Scientist: The target is a DUF3127 domain-containing protein from Bacteroidota: MSQFQLKNVRIKVINPTVQVSDKFSKREFVVTDSSNGNYPQDILFQSTQDKCALLDSFQLNDHVDVSFNIRGREWTSPQGEIKYFTSLEAWRIERASNAPAPPAPEDFGIPSGGGTPLETSNDESDDLPF

The starting minibinder is: DSAYYEFKMFLFDMVEDLSEEEGIPEDIAKELKKKAIDNFDSSIEDIRKALMDVVKNADEEDRKKVRELAENALQVVEYFKKKMKEEESQ

In silico complex, binder last:
């Protein structure tokens, strides 16, 4: 399964854990991804069960890397309406590295500067992003 | 087990999205999720009765919307109970 990660995003909102039943709990949080420059993106994540505690070590405005899965499903309601459900399930949160990549090389093994990670398959680098 | 986890995740997401879209009170949406999850091992008829109790307790102005949401929740339960039985048979 491919792993997804947003890097160096800012925690904007941390909601309290919701205990839906003794068998299911869920926690939502929002990060701002400012890599788009003029159009920051506020992105909703959720964690479930024991992963709700991931947020306990963080505060608003902390910069983090979020590892997550994308969940999606088509659903046809009993009334025949077709809907699509997409959610982002976070399973790891780490403090972001504040050090930029060295200016040279400009990518992860050749000239640095915005190259994609090279050991992939893009996701099988120094540890397995994918 | 993965099917049971998928049931809980999808049920939660579906109820959250539909309840927000229709303006259903959060307490009612939470009770539907709780009843479906807690009673998942019961018979479909018992689950239906538990969900319809939530519908009956809703304010009259919300009752149609809550019934539709409960029907969606019941359909999700039925789908995943069937999927789990098929996996156990293999």
């Amino acid at each position: 399964m491919s792993q997804f990660q947003l890097k160096n995003v800012r925690i904007k909102v941390i909601n309290p854990t919701v205990q839906v039943s003794d068998k299911f709990s869920k926690r939502e949080f929002v990060v701002t991804d400012s890599s788009n420059g003029n159009y920051p993106q506020d992105i909703l994540f959720q964690s479930t069960q024991d992963k709700c505690a991931l947020l306990d070590s963080f505060q608003l405005n902390d910069h983090v890397d979020v590892s997550f899965n994308i969940r999606g499903r088509e659903w046809t309601s009993p009334q025949g309406e077709i809907k699509y459900f997409t959610s982002l399930e976070a399973w790891r949160i780490e403090r972001a590295s504040n050090a930029p990549a060295p200016p040279a090389p400009e990518d992860f093994g050749i000239p640095s500067g915005g190259g994609t990670p090279l050991e992939t398959s893009n996701d099988e680098s120094d540890d397995l992003p994918f | 087990d993965s099917a049971y986890y998928e049931f809980k995740m999808f049920l939660f997401d579906m109820v959250e999205d539909l309840s927000e879209e229709e303006g259903i009170p959060e307490d009612i949406a939470k009770e539907l999720k709780k009843k479906a999850i807690d009673n998942f091992d019961s018979s479909i008829e018992d689950i239906r009765k538990a969900l319809m109790d939530v519908v009956k307790n809703a304010d009259e102005e919300d009752r149609k919307k809550v019934r539709e949401l409960a029907e969606n929740a019941l359909q999700v339960v039925e789908y995943f109970k069937k999927k789990m039985k098929e996996e156990e048979s293999q």

Colleague: All structures and binding outcomes here are computed, and none has been measured.

Scientist: If I introduce Phe10Met/Phe12Ile/Lys33Ile into the binder, does predicted binding go down?

Colleague: No, it holds about steady, so the starting sequence remains the working design. The binder shifts, and two first-helix positions roughly trade partners. Position 10 moves from the target's Arg73, Trp75 and Phe85 to Val20, Phe24 and Lys26, while position 12 leaves that patch for Arg73 and Phe85. Ile33, in the second helix, only grazes the target.

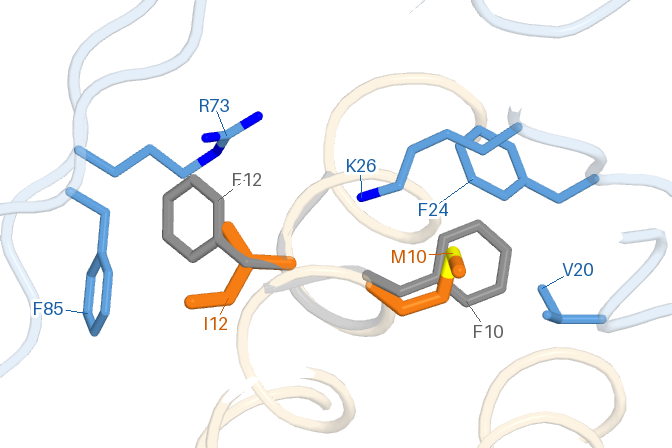
Phe10Met/Phe12Ile near target Val20, Phe24, Lys26, Arg73 and Phe85, with the old binder overlaid on the new pose, old side chains gray, new ones orange and target residues blue. In every panel, a dashed line is a polar contact in that particular model; the description keeps to bonds found in a majority of the models.

Scientist: Is Asp17Tyr bad news for predicted binding?

Colleague: No, it's good news, and this becomes the working design. In the first helix, Asp17 rests on the target's Phe85 alone. With a shift in pose, tyrosine also reaches Trp75 and Lys83. Its ring probably suits these aromatics and the lysine's hydrocarbon stem better than a short, charged side chain does.

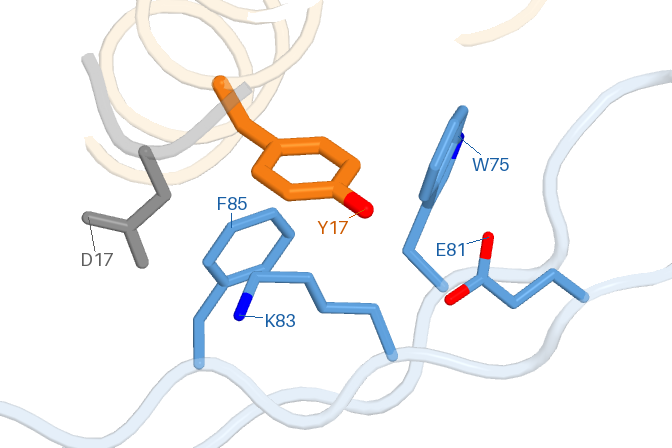
Asp17Tyr with target Trp75, Glu81, Lys83 and Phe85.

Scientist: Suppose someone swaps in Met9Leu/Phe12Val. Is that a predicted upgrade?

Colleague: Yes, an upgrade, and both changes carry forward. Met9 lies against the target's Phe24 and Thr48, whereas Leu9 meets Arg71. The smaller Val12 gives up Val20 but keeps Phe24 and Lys26. The binder's Glu16 takes over from Asp13 in pairing with target Lys26. Less bulk may let the helix settle differently, though neither change can be credited alone.

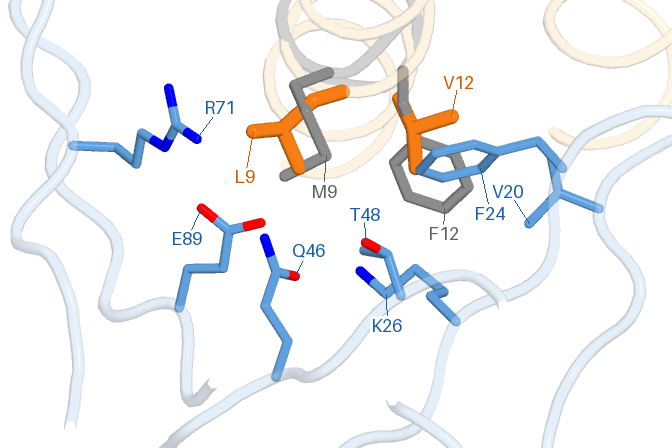
Met9Leu/Phe12Val with target Val20, Phe24, Lys26, Thr48 and Arg71.

Scientist: Is Tyr4Phe/Lys8Met/Phe10Met an upgrade over the working design?

Colleague: Yes, it's a predicted upgrade, and all three join the working design. Phe4 packs against the target's Lys23, which tyrosine only brushes. Met8 keeps lysine's contact with Phe24 but loses its hydrogen bond to the Lys23 backbone. Met10 retains Arg73 while releasing Trp75 and Phe85. Target Arg73 also gains packing from the binder's Leu9 and a salt bridge from Asp13, so the benefit may lie partly in that rearrangement.

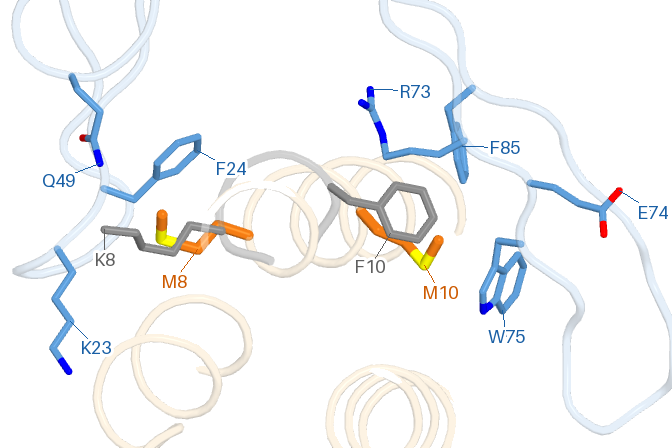
Phe10Met and Lys8Met with target Lys23, Phe24, Arg73, Trp75 and Phe85.

Scientist: If I add Ser2Glu/Ile44Met/Phe80Tyr, does binding fall in the prediction?

Colleague: No, it stays about level, and the changes aren't kept. Ser2 has no stable partner, and glutamate there only skims the target's Arg71. Binder positions 44 and 80, in the third and fourth helices, make no lasting target contact before or after, which plausibly explains the flat result.

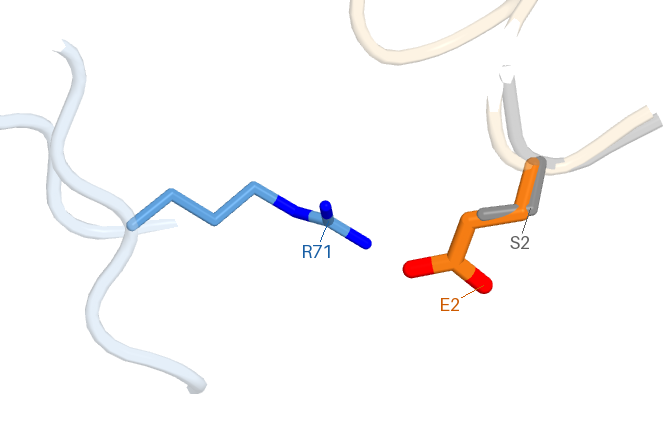
Ser2Glu with target Arg71.

Scientist: Is Asp13Ala/Ile37Phe bad news for modelled binding?

Colleague: Yes, very bad news, so the working design stands. Alanine cannot form Asp13's salt bridge with target Arg73, and it loses the packing on Phe85 too. The binder adopts a different pose, with position 37 in the second helix moving from the target's Ser21 to Trp75. Either the missing charge or the added bulk could be responsible.

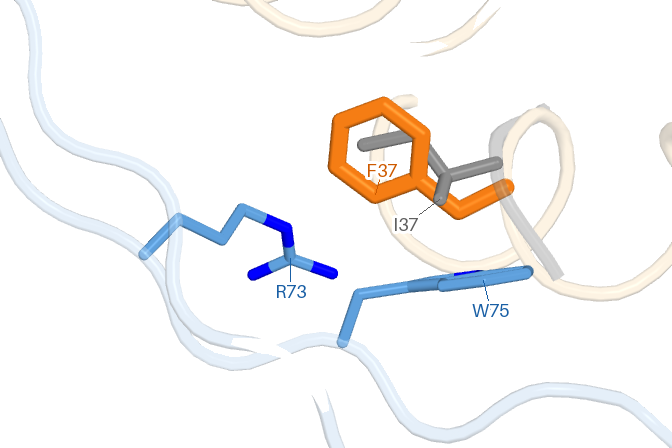
Ile37Phe with target Arg73 and Trp75, the old binder overlaid on the new pose.

Scientist: Suppose we try Asp13Glu/Glu21Tyr. Does the prediction show an upgrade?

Colleague: No, a large downgrade. The pose is again different: Glu13 pairs with the target's Lys26 and hydrogen-bonds to Gln46, leaving Asp13's partners, Arg73 and Phe85. Binder position 21 has no consistent contact either way. Aspartate's short reach may matter as well as its charge, although the second change clouds that inference.

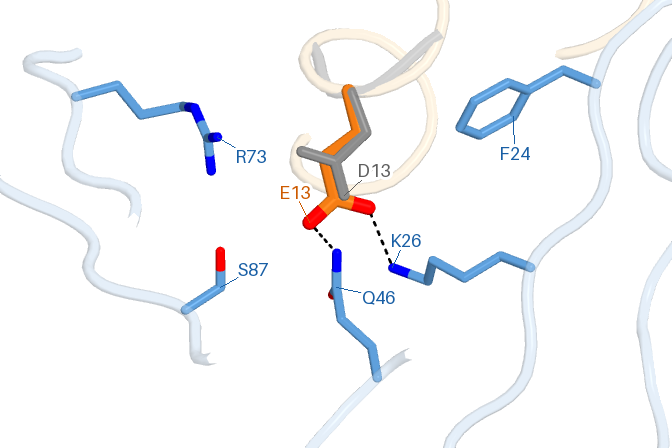
Asp13Glu with target Lys26, Gln46 and Arg73, the old binder overlaid on the new pose.

Scientist: Does Leu9Ala/Tyr17Val improve on the working design?

Colleague: No, predicted binding is far weaker. Leu9 fits against the target's Phe24, Arg71 and Arg73, while alanine just brushes Phe24. Val17 keeps Phe85 but loses tyrosine's contact with Lys83. The binder's Leu18 and Glu21 engage that lysine instead, apparently without making up for the lost packing.

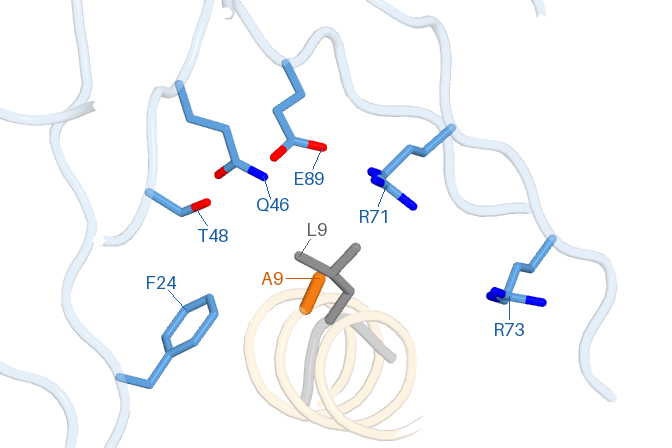
Leu9Ala with target Phe24, Arg71 and Arg73.

Scientist: With Leu9Ile/Glu16Gln/Leu18Asn, does computed binding go down?

Colleague: Yes, it drops sharply, and the binder docks differently. Ile9 keeps the target's Arg73 but trades Phe24 and Arg71 for Phe85. Neutral Gln16 loses the salt bridge to Lys26. Position 18 leaves Trp75, its asparagine hydrogen-bonding to the Lys23 backbone. Altered branching, lost charge and lost hydrophobic packing could each contribute.

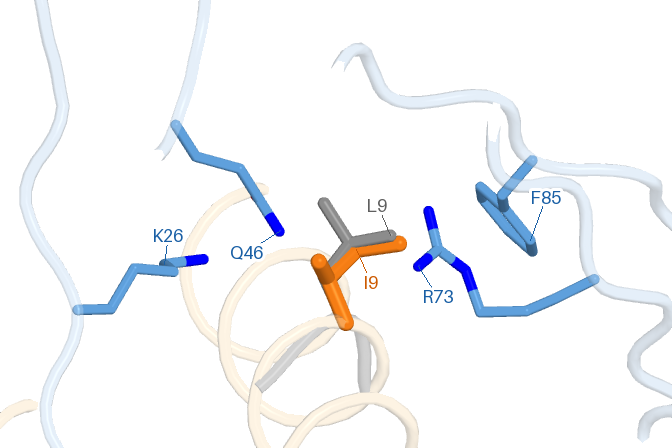
Leu9Ile with target Lys26, Gln46, Arg73 and Phe85, the old binder overlaid on the new pose.

Scientist: Is Tyr5Thr/Leu18Ile/Ile37Pro bad news in the predictions?

Colleague: Yes, it's a major setback. The binder's Tyr5 packs against target Phe24, Thr48, Arg71 and Glu89, and hydrogen-bonds to Thr48 and Glu89. Threonine also has a hydroxyl, but seems too short and hardly makes contact. Ile18 still meets Trp75. Pro37 loses Ser21 and may distort the second helix, so position 5 needn't be the whole cause.

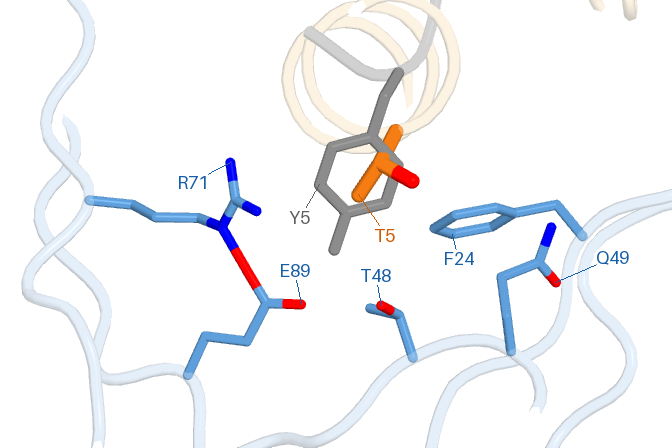
Tyr5Thr with target Phe24, Thr48, Arg71 and Glu89.

Scientist: Suppose the changes are Tyr5His/Leu18Met/Asp38Tyr. Is that expected to be an upgrade?

Colleague: No, a steep downgrade. Histidine offers a ring but only grazes Tyr5's partners, perhaps lacking the reach for those hydrogen bonds. Met18 stays on target Trp75. In the second helix, Asp38 hydrogen-bonds to the target's Ser21 and the Asp22 backbone, and its own backbone bonds to Lys23. Tyr38 loses those bonds, so two polar anchors go together.

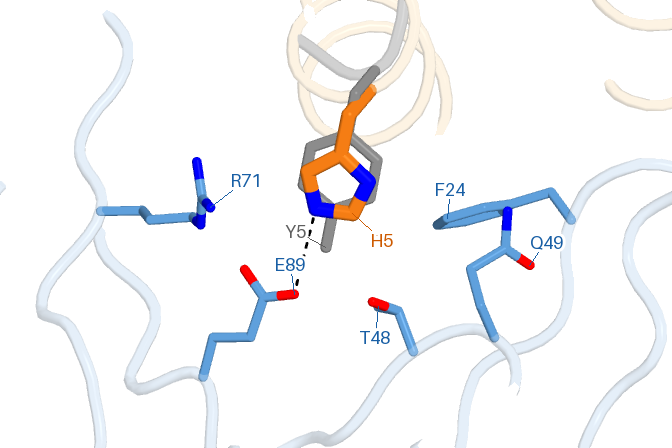
Tyr5His with target Phe24, Thr48, Arg71 and Glu89.

Scientist: Is Met8Ala/Lys33Ile a step up from the working design?

Colleague: No, it's a predicted step down. Ala8 still touches the target's Phe24, though with less side chain to offer. Lys33 packs on Val20, which the shorter isoleucine scarcely reaches. Elsewhere, the binder's Val12 loses Phe24, Met14 loses Phe85 and Glu16 loses its bridge to Lys26, suggesting a looser first helix at the interface.

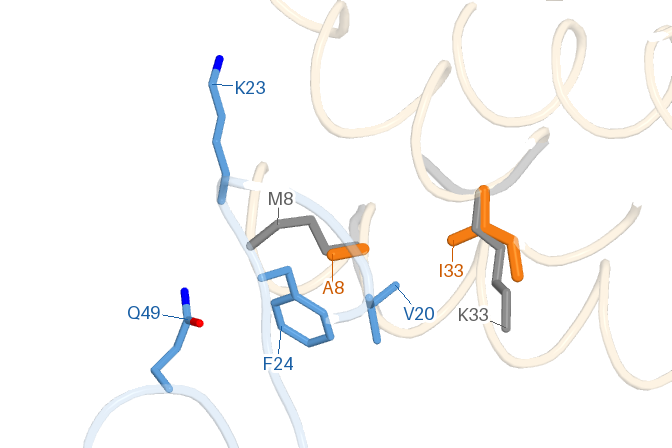
Met8Ala/Lys33Ile with target Val20, Lys23 and Phe24.

Scientist: If I introduce Met8Phe/Met14Ile/Asp38Asn, does predicted binding decline?

Colleague: Yes, it falls a long way. Phe8 keeps the target's Phe24 and adds Lys23, while the binder's Phe4 loses that lysine. Ile14 preserves methionine's contacts with Trp75 and Phe85. Asn38 removes a negative charge beside target Asp22 and keeps the hydrogen bonds to Ser21 and Asp22, but the bond to Lys23 goes, as does binder Lys34's salt bridge to Asp22. These modest differences don't fully explain so large a drop.

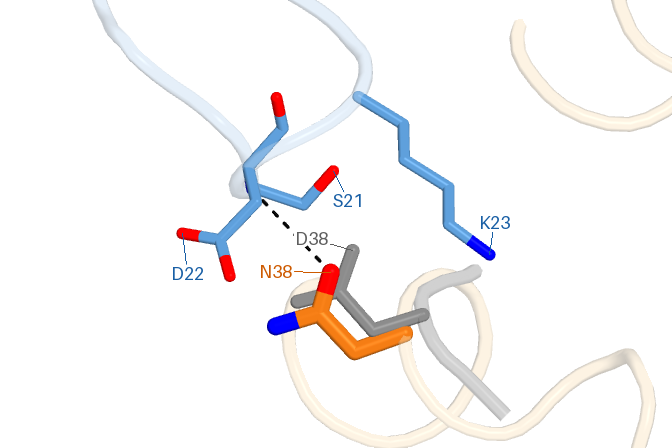
Asp38Asn with target Ser21, Asp22 and Lys23.

Scientist: Is Met8Gln/Lys33Met bad news for computed binding?

Colleague: Yes, it's bad news. Gln8 still lies against the target's Phe24 and Met33 against Val20, so the contacts offer little explanation. A polar amide may suit the phenyl ring less well than methionine does, or lysine's charge at 33 may matter.

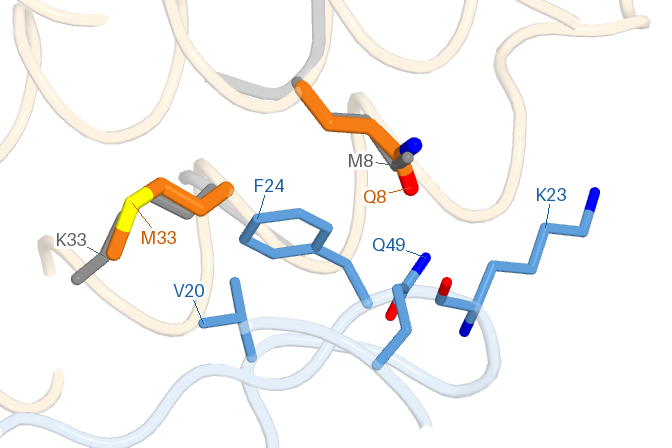
Met8Gln/Lys33Met with target Val20, Lys23 and Phe24.

Scientist: Suppose someone makes Met8Pro/Glu16Asp/Leu32Phe. Is this candidate an upgrade?

Colleague: No, a predicted downgrade. Pro8 keeps target Phe24, but proline lacks the backbone hydrogen a helix uses and may disturb the neighboring turn: the binder's Phe4 loses Lys23, and Tyr5 loses Thr48. Asp16 keeps glutamate's charge yet loses the bridge to target Lys26, presumably falling short. Binder position 32 has no regular target contact in either form.

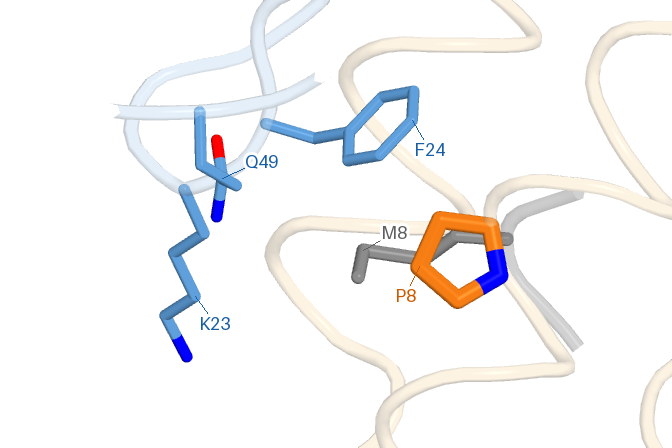
Met8Pro with target Lys23, Phe24 and Gln49.

Scientist: Is Met10Trp/Glu22Tyr an upgrade over the working design?

Colleague: No, it's a downgrade in the prediction. Like methionine, Trp10 packs on the target's Arg73, and binder position 22 still has no lasting partner. The binder's Leu9 loses Arg73, Met14 loses Phe85, and Gln75 loses its hydrogen bond to the Thr76 backbone. The bulky indole may be crowding its neighbors.

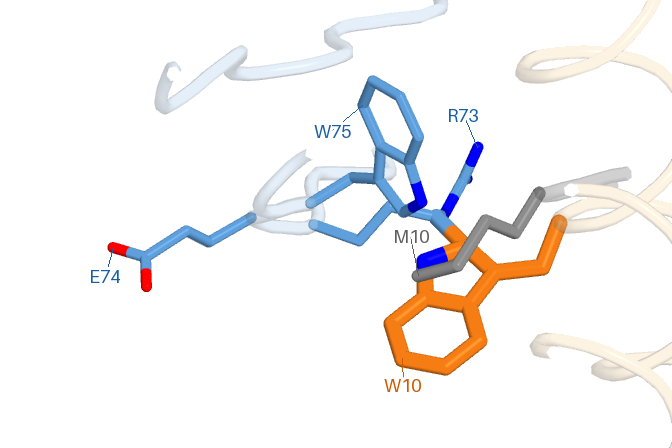
Met10Trp with target Arg73, Glu74 and Trp75.

Scientist: If I introduce Asp38Leu, does modelled binding go down?

Colleague: Yes, it drops. Leucine packs on the target's Ser21 but loses Asp38's hydrogen bonds along Ser21, Asp22 and Lys23. The binder's Lys34 also loses Ser21 and its salt bridge to Asp22. That bridge disappears with tyrosine and asparagine at 38 too, so aspartate may help hold this polar network together despite the like charge nearby.

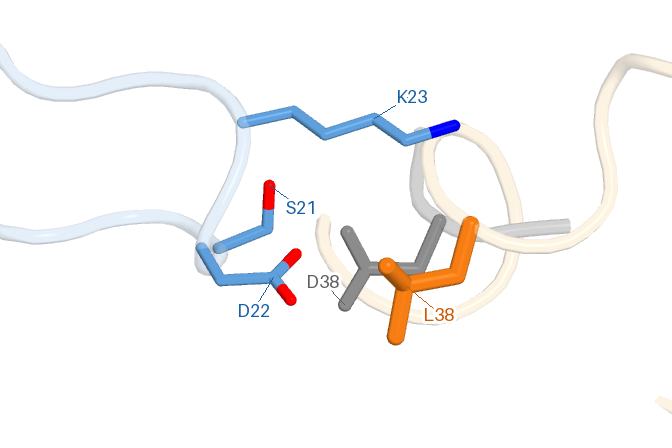
Asp38Leu with target Ser21, Asp22 and Lys23.

Scientist: Which design comes out best overall?

Colleague: The one carrying Tyr4Phe/Lys8Met/Met9Leu/Phe10Met/Phe12Val/Asp17Tyr. It has a confidently modelled interface and is predicted to bind far better than the start: DSAFYEFMLMLVDMVEYLSEEEGIPEDIAKELKKKAIDNFDSSIEDIRKALMDVVKNADEEDRKKVRELAENALQVVEYFKKKMKEEESQ

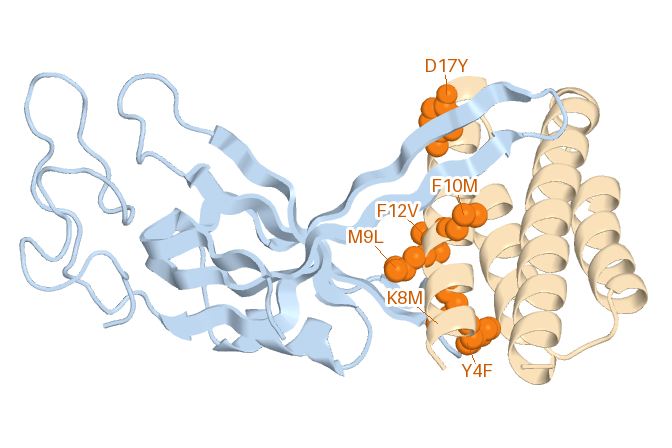
The whole final complex, with the target pale blue, the binder pale orange and side chains that differ from the start as orange spheres.

Scientist: What does this target want from a binder?

Colleague: The predictions favor a first helix laid across the target's strands, mixing hydrophobic packing with well-placed acids. Binder position 17 favors a large aromatic, tyrosine, against target Lys83 and Phe85, and Tyr5 supplies both packing and hydrogen bonds at target Thr48 and Glu89. Medium-sized nonpolar side chains suit binder positions 8, 9, 10 and 12, around target Phe24, Arg71 and Arg73, and positions 14 and 18, against Trp75. The binder's Glu6, Asp13 and Glu16 pair with target Arg71, Arg73 and Lys26, respectively. In the second helix, Asp38 and Lys34 give the target's Ser21 to Lys23 stretch polar partners.

The predictions disfavor shrinking binder positions 5, 9 or 17, swapping aspartate and glutamate at 13 or 16, putting tryptophan at 10, adding proline to the contacting helices, and replacing Met8 or Asp38. Only Asp17Tyr and Asp38Leu appear as single changes, so the other preferences are inferences from combinations.